# A nanobody against a charged, partly nonpolar face of a Rep protein

A surface that mixes charged and nonpolar side chains poses a double problem: a partner must shield the greasy groups from water without leaving the neighbouring charges buried and unpaired. The site studied here, on an Initiator Rep protein domain-containing protein from Gammaproteobacteria, was of this kind. The binder was a nanobody (VHH) of 114 residues. All structures and binding outcomes came from computed models of the complex, and none was measured.

Target sequence: MLSKELFLRLPRACVINNSKEQTLLYPENLTPFQMKFVLAILAQANMSNDKVIVNFDIYLQDFKSQHSLFSWVKTSMSKVIKAIEGIKHPFIHNITCVNDRINVTVSQLYRKLIVRQFLDEKPVNIELEALMAYKKVSSIKLHIQTKAFYPYRANFYFLIEFLGVSTNQCRKEQIRSIKNKIRTVNNVADFKYQHPVEISAPEKEGDYDFSIFRLKDGLFPSDRMLKRKPGNRNKKE

Starting nanobody: QVQLVESGGGLVQAGGSLRLSCAASGSDLSDDIMGWYRQAPGKQRELVAAILDEDWSIYADSVKGRFTLSRDNAKNTVYLQMNSLKPEDTAVYYCNVLTTDEYWGQGTQVTVSS

Structure prediction before any mutation:
Amino acid sequence: MLSKELFLRLPRACVINNSKEQTLLYPENLTPFQMKFVLAILAQANMSNDKVIVNFDIYLQDFKSQHSLFSWVKTSMSKVIKAIEGIKHPFIHNITCVNDRINVTVSQLYRKLIVRQFLDEKPVNIELEALMAYKKVSSIKLHIQTKAFYPYRANFYFLIEFLGVSTNQCRKEQIRSIKNKIRTVNNVADFKYQHPVEISAPEKEGDYDFSIFRLKDGLFPSDRMLKRKPGNRNKKE
Amino acid sequence: QVQLVESGGGLVQAGGSLRLSCAASGSDLSDDIMGWYRQAPGKQRELVAAILDEDWSIYADSVKGRFTLSRDNAKNTVYLQMNSLKPEDTAVYYCNVLTTDEYWGQGTQVTVSS
């Protein structure tokens, strides 16, 4: 059963910034629903510090409960099943649907990353319900990265690709689009889940790096953490 | 159906060595995740060491440099060489294989006396 109280505990290796492993967590062409369903699977498989839940069932009746992670789904069950059966993800080996039961097996790669995590006592922990609030995969991805890294720093050209920002816009509009996606994540985190994201972004067109700060548990970063990223942090000393 | 048989446990003085063996039957281990876990009385079971891939073995910080995993694919067996043993290494040691299911051995007692 997938509960709103479930935490996504991601092995830290899954969220390595600017790497192919990060790309494996976020494959192209998943819908927001499909990505959310994958994240729920990954959370279910990784509930323990000494056991991987490799194979398990998810029941479709859980989708319509007001206490379900998926209580927001308003489409027919046949369309839901078709969307689930269409999921392709490097961390999922198999998904099969039989009547009202969905059987899931996580991939060998994800099992390896979980077992590695058992020796790393600091996984990336995210309230799964917070991720369910987003309408776009780009917002989900950004939320996960800002939770994993403090601060989250990313190159402008990487963010364009990562967030799916149109390359047919001028640079000024691209920066505005990135800032709007960052504000979307901050609003969800502030309002509902008490993990606000504070953001500093380049003020000038020539600046190519974004520094994005997550404000954990109501704590604010020091002034040195909010400053623009110098090449060697000399203002921070 | 995978069956795991651990051996090599026993009583040893601090500073001594033991070699644990885990023989598997009913499956080819070469592609599976194999690990050793231990559980001391009143404590939670913890991962000690695991083979994640042919060239990728991991170890708990408490055993790094003292314990070594090895695998003999011809014998379908995994070994845990335990050197410089300490009383805090006292536990039941379990072999684990993770396929699409999870398999555990019956456990072998390791007791390190001071």

Residues are numbered sequentially along each chain, not by an antibody scheme. In the starting model, the binder's three recognition loops, CDR1 to CDR3, met a helical stretch of the target from Gln108 to Leu119, while framework residues reached the target's Asp50 in a nearby loop. Each candidate was made from the current lead, initially this design, and compared with it.

## CDR1 and CDR2 on the helical face

The first candidate had arginine in place of Leu52, a CDR2 residue that lay against the target's Val115 and made a backbone hydrogen bond to its Lys112. With this edit, predicted binding worsened greatly. The nanobody could no longer be placed reliably, so no new contacts could be read. A positive charge was probably unwelcome beside a valine flanked by basic residues.

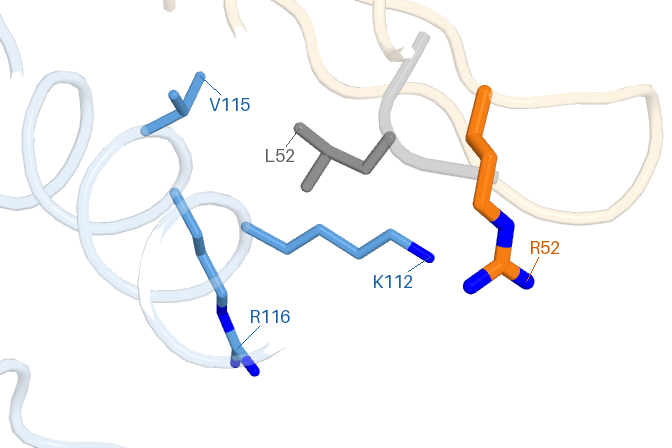
Arginine (new side chain, orange) in place of Leu52 (old side chain, gray), overlaid on the earlier pose, with target residues Lys112, Val115 and Arg116 in blue. Here and below, any dashes link polar atoms that lie close in one sampled model; a bond that most other predictions lack is treated as absent in the text.

Next came threonine in place of Ile58, whose side chain reached from CDR2 to the target's Val115, Arg116 and Leu119. The computed consequence was much weaker binding. No dependable arrangement of the complex emerged. Threonine keeps the branching of isoleucine but is shorter and polar, and it likely covered this largely nonpolar patch less well.

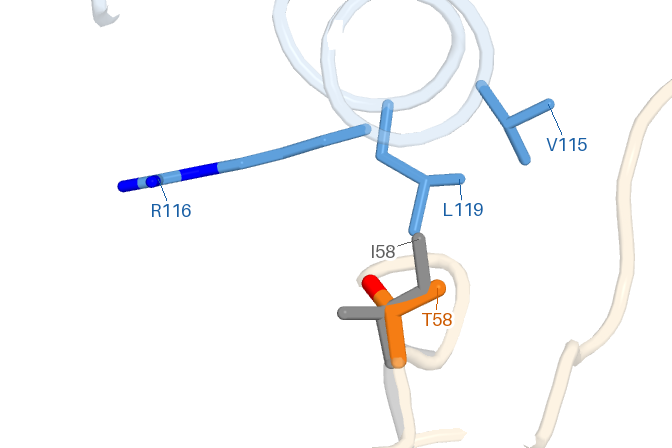
Threonine in place of Ile58, overlaid on the earlier pose beside target Val115, Arg116 and Leu119.

In CDR1, tyrosine was tried in place of Ile33, which rested on the target's Arg111 and Lys112. The predicted effect on binding was strongly unfavorable, and the docking became uncertain. Arginine and lysine have hydrocarbon stems that an aliphatic group can lean on, and a large ring may not have fitted the same space.

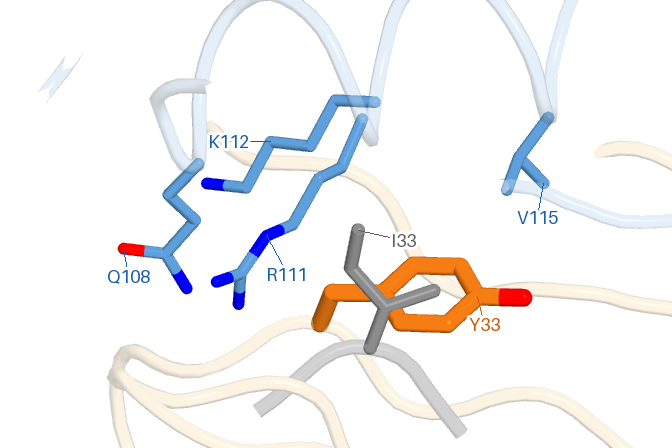
Tyrosine in place of Ile33, with target Gln108, Arg111, Lys112 and Val115.

The fourth candidate combined serine in place of Asp32 with asparagine in place of Asp53. Asp32, in CDR1, only grazed the target's Gln108, whereas Asp53, in CDR2, formed a salt bridge with its Lys112. Modelled binding came out far weaker than for the current lead, with no trustworthy geometry. Removing negative charge opposite a basic surface was a plausible cause, although neither edit was tested alone.

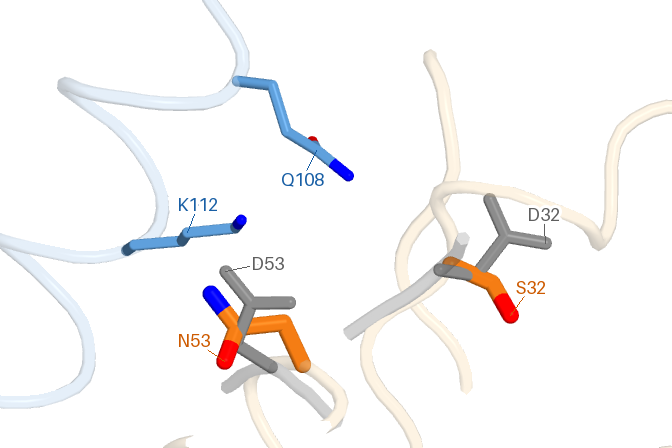
Asparagine in place of Asp53 and serine in place of Asp32, overlaid on the earlier pose near target Gln108 and Lys112.

## Contacts from Arg111 to Leu119 of the target

Glycine was then put in place of Thr99, a CDR3 residue whose backbone hydrogen-bonded to the target's Arg111. Predicted binding fell steeply, and the model did not settle on a placement. The old contact did not explain this, since glycine retains the backbone groups. Added flexibility in the loop, or loss of the hydroxyl, may have been responsible.

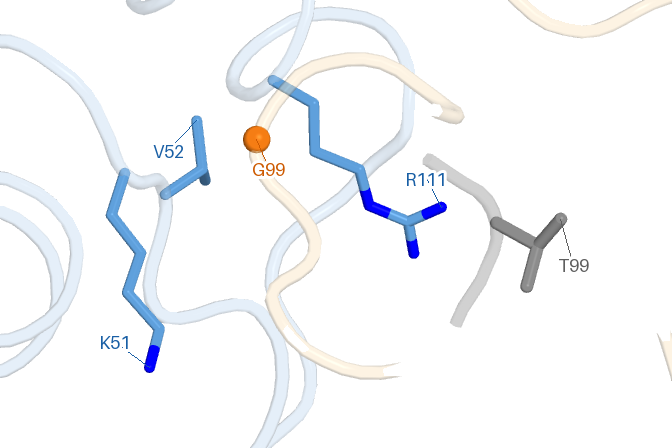
Glycine in place of Thr99, superposed on the earlier pose with target Lys51, Val52 and Arg111.

Another candidate carried leucine in place of Ile33, the CDR1 contact with the target's Arg111 and Lys112. The result was a large loss of computed binding, with the interface left undefined. Leucine matches isoleucine in size and differs in where it branches. Together with the tyrosine result, this suggested that the position depended on shape as well as nonpolar character.

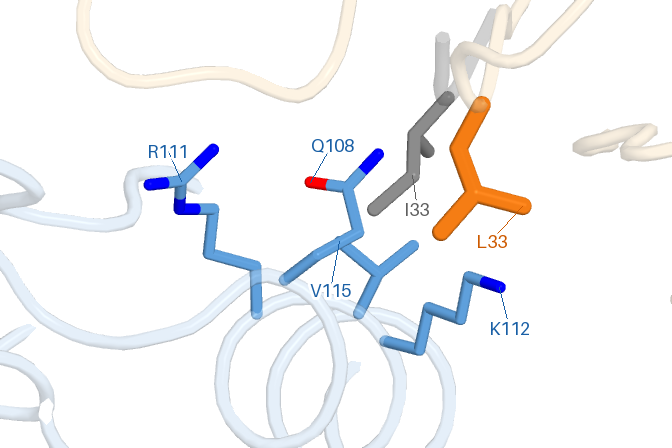
Leucine in place of Ile33, superposed on the earlier pose with target Gln108, Arg111, Lys112 and Val115.

Arginine in place of Leu52 reappeared, now with histidine in place of Tyr59. Of these CDR2 residues, Leu52 engaged the target's Lys112 and Val115, while Tyr59 only brushed its Leu119. The pair's effect on predicted binding was severely adverse, and no reliable contacts could be assigned. The arginine had sufficed for such a loss before, so the histidine's own effect remained unknown.

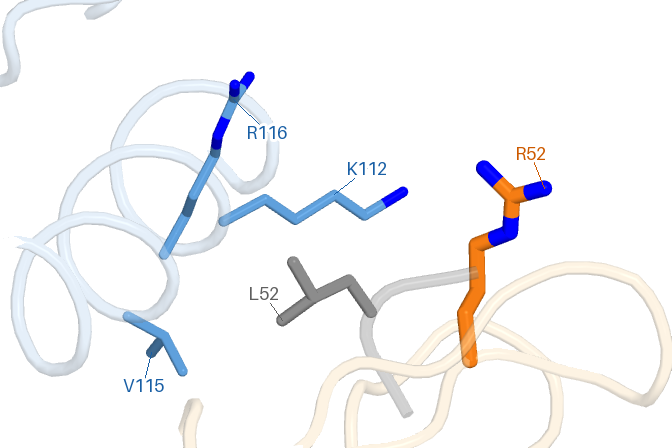
Arginine in place of Leu52, set on the earlier pose among target Lys112, Val115 and Arg116.

The eighth candidate had tryptophan in place of Ile33 and tyrosine in place of Ile58. Between them, the isoleucines covered the target's Arg111, Lys112, Val115, Arg116 and Leu119. Binding was predicted to be much weaker than for the current lead, and the nanobody's position was unresolved. The rings may have crowded the helix. Their effects could not be separated, but the result agreed with a close fit to isoleucine at both positions.

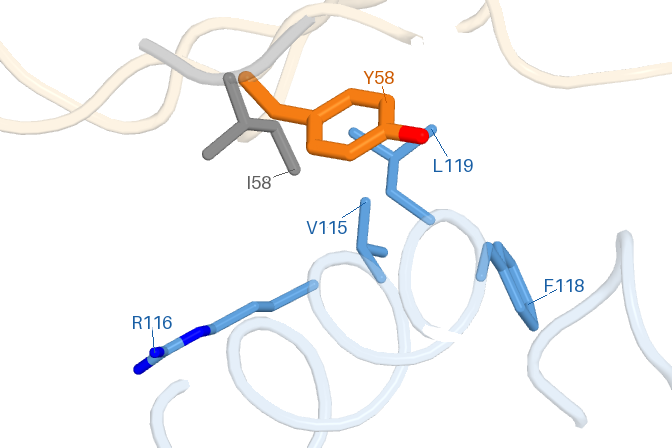
Tyrosine in place of Ile58, set on the earlier pose with target Val115, Arg116, Phe118 and Leu119.

## CDR3 between the target's helix and loop

Aspartate was tried in place of Thr99, the binder's backbone partner for the target's Arg111. Computed binding deteriorated sharply, and no credible complex was obtained. A nearby arginine thus did not guarantee a useful salt bridge. Perhaps the carboxylate would have had to shed water without reaching a compensating charge.

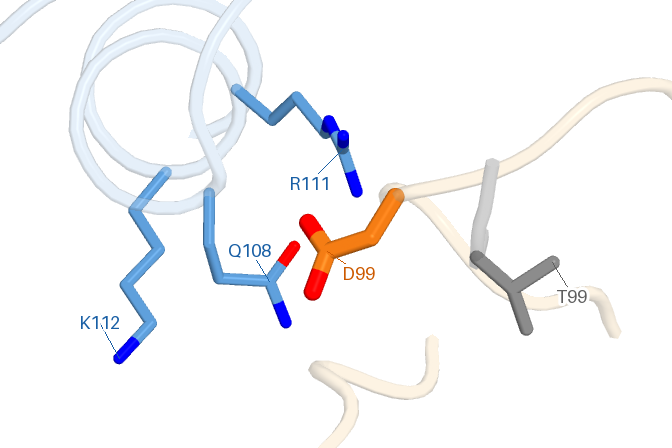
Aspartate in place of Thr99, overlaid on the earlier pose with target Gln108, Arg111 and Lys112.

Serine in place of Thr99 altered the same contact point with the target's Arg111. The predicted consequence was stronger binding, and this candidate became the current lead. Ser99 lay against the target's Val54, and the nanobody shifted. Binder Tyr37 exchanged its packing against target Asp50 for a hydrogen bond to that residue's backbone. Binder Leu52 left the target's Lys112 and Val115 for its Gln108, and binder Trp56 gained contact with Lys112. Given the glycine and aspartate results, a small, neutral hydroxyl side chain seemed to suit the position, and dropping threonine's methyl group may have allowed the new seating.

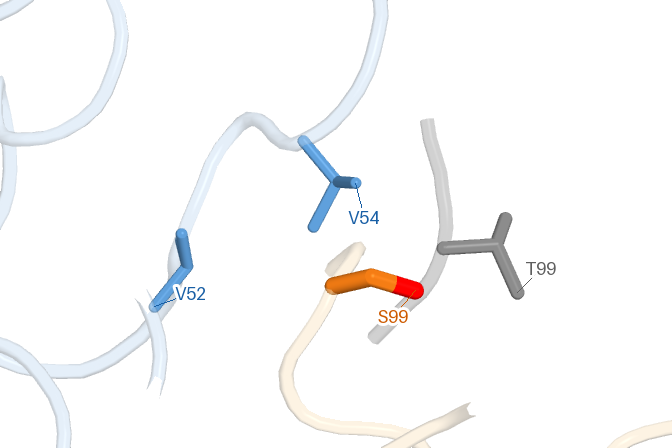
Serine in place of Thr99, with the old binder overlaid on the new pose beside target Val52 and Val54.

From the serine-bearing lead came a candidate with glycine in place of Leu98 and glutamine in place of Ser99. Leu98 shared a backbone-to-backbone hydrogen bond with the target's Val52 and pressed against its Val115 and Phe118, while Ser99 touched its Val54. The modelled effect on binding was highly unfavorable, leaving the orientation in doubt. Loss of a nonpolar anchor, a looser loop or excess length at position 99 could each have contributed.

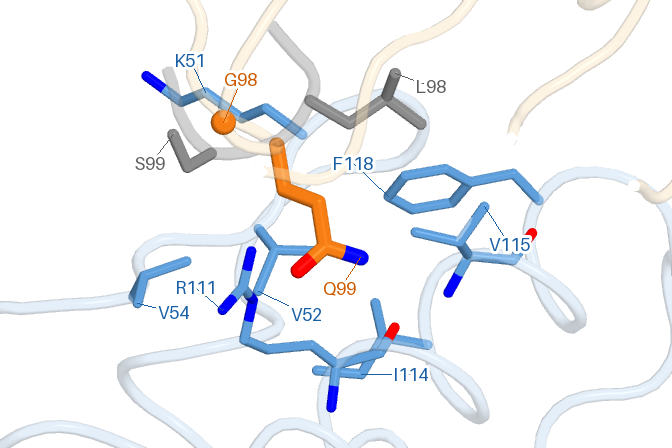
Glycine in place of Leu98 and glutamine in place of Ser99, overlaid on the earlier pose with target residues including Val52, Val54, Val115 and Phe118.

Further along CDR3, arginine was put in place of Asp101, which had only marginal contact with the target's Lys51. Predicted binding came out far below that of the current lead, and no firm placement was found. So slight a contact hardly explained the loss, although reversing a charge near a lysine could have introduced repulsion or changed the loop's shape.

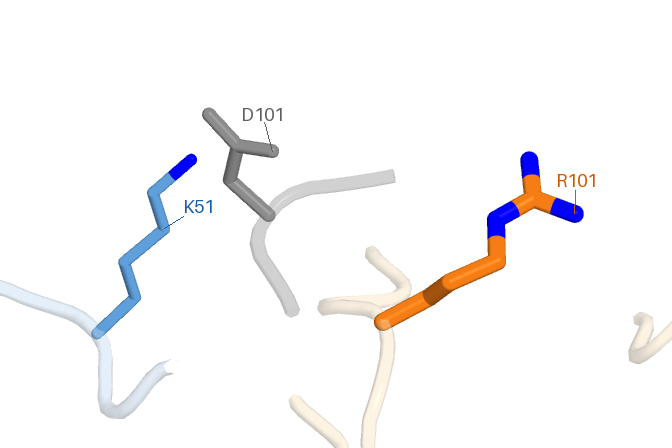
Arginine in place of Asp101, superposed on the earlier pose near target Lys51.

## The polar side chains of the helix

The next candidate had aspartate in place of Trp56 and isoleucine in place of Ser57, both in CDR2. In the current lead, Trp56 lay over the target's Lys112 and Val115, and Ser57 had no consistent partner. Predicted binding improved greatly, and both edits were carried forward with Ser99.

Asp56 formed a salt bridge with the target's Arg116, while Ile57 likewise made no lasting contact. The nanobody moved again. Its Tyr37 now packed against target Asp50 and Phe118, and its Arg45 replaced Tyr37 in hydrogen-bonding to the Asp50 backbone. Binder Ile33 and Leu52 lost touch with target Val115 and Gln108, respectively. The new ion pair offered a natural explanation, but the edits were never separated, and Ile57 might have helped to shape the loop.

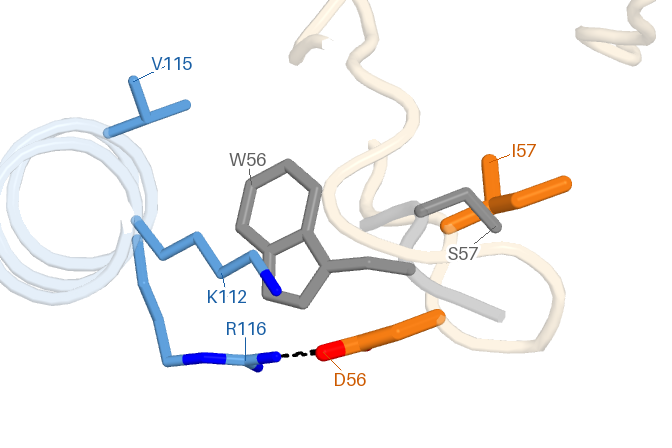
Aspartate in place of Trp56 and isoleucine in place of Ser57, with target Lys112, Val115 and Arg116.

In CDR1, asparagine was tried in place of Asp31, whose backbone hydrogen-bonded to the target's Gln108. The computed consequence was essentially unchanged binding, and the edit was not kept. Asn31 made the same bond, which presumably did not depend on the side chain's charge.

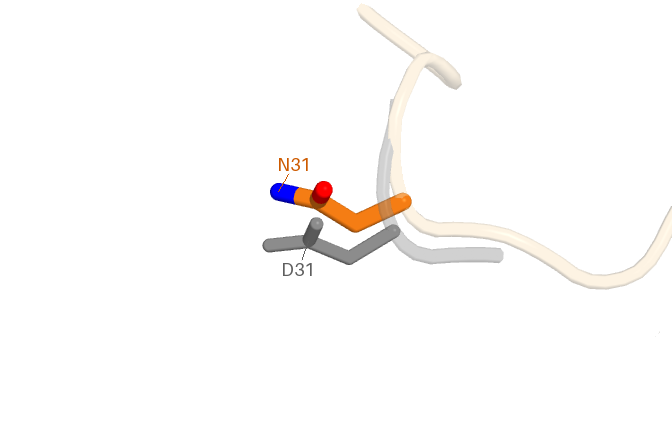
Asparagine in place of Asp31, with no target residue near enough to be drawn.

## The interface as a whole

The best design carried aspartate in place of Trp56, isoleucine in place of Ser57 and serine in place of Thr99. Its predicted binding was far better than that of the starting nanobody, and its interface was modelled with confidence.

Final nanobody: QVQLVESGGGLVQAGGSLRLSCAASGSDLSDDIMGWYRQAPGKQRELVAAILDEDDIIYADSVKGRFTLSRDNAKNTVYLQMNSLKPEDTAVYYCNVLSTDEYWGQGTQVTVSS

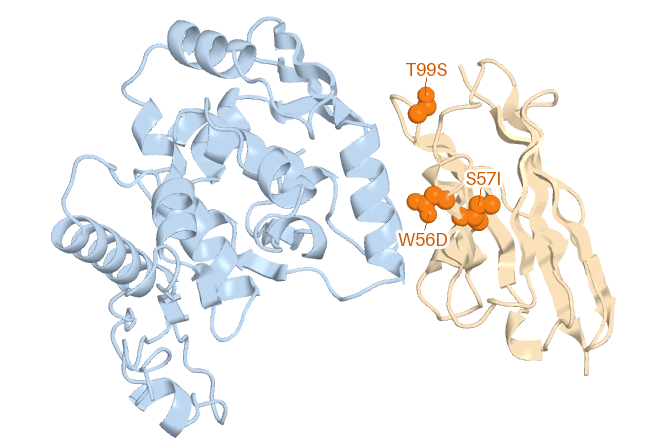
The whole final complex, with the target pale blue, the binder pale orange and the side chains that differ from the start as orange spheres.

Along the target's helix, the predictions favored aliphatic side chains bordered by acids. Binder Ile33 lay on target Arg111 and Lys112, while binder Leu47, Leu52 and Ile58 covered the patch formed by target Val115, Phe118 and Leu119. Binder Asp53 and Asp56, the latter tested only alongside Ile57, paired with target Lys112 and Arg116.

At the target's loop, the favored design held Asp50 with framework Tyr37 and Arg45, and met Lys51 through Val54 with binder Leu98, Glu102 and Trp104. Of these binder residues only Leu98 was edited, and never alone. Binder position 99, whose backbone again bonded to target Arg111, did best with serine, and position 31 accepted either aspartate or asparagine.

The predictions argued against arginine at binder positions 52 and 101, a ring or altered branching at 33, a smaller polar residue at 58, and glycine or aspartate at 99. They also disfavored removing the acids at 32 and 53 together. What they favored overall was closely fitted nonpolar contact, a small hydroxyl side chain in CDR3, and negative charge within reach of the target's Lys112 and Arg116.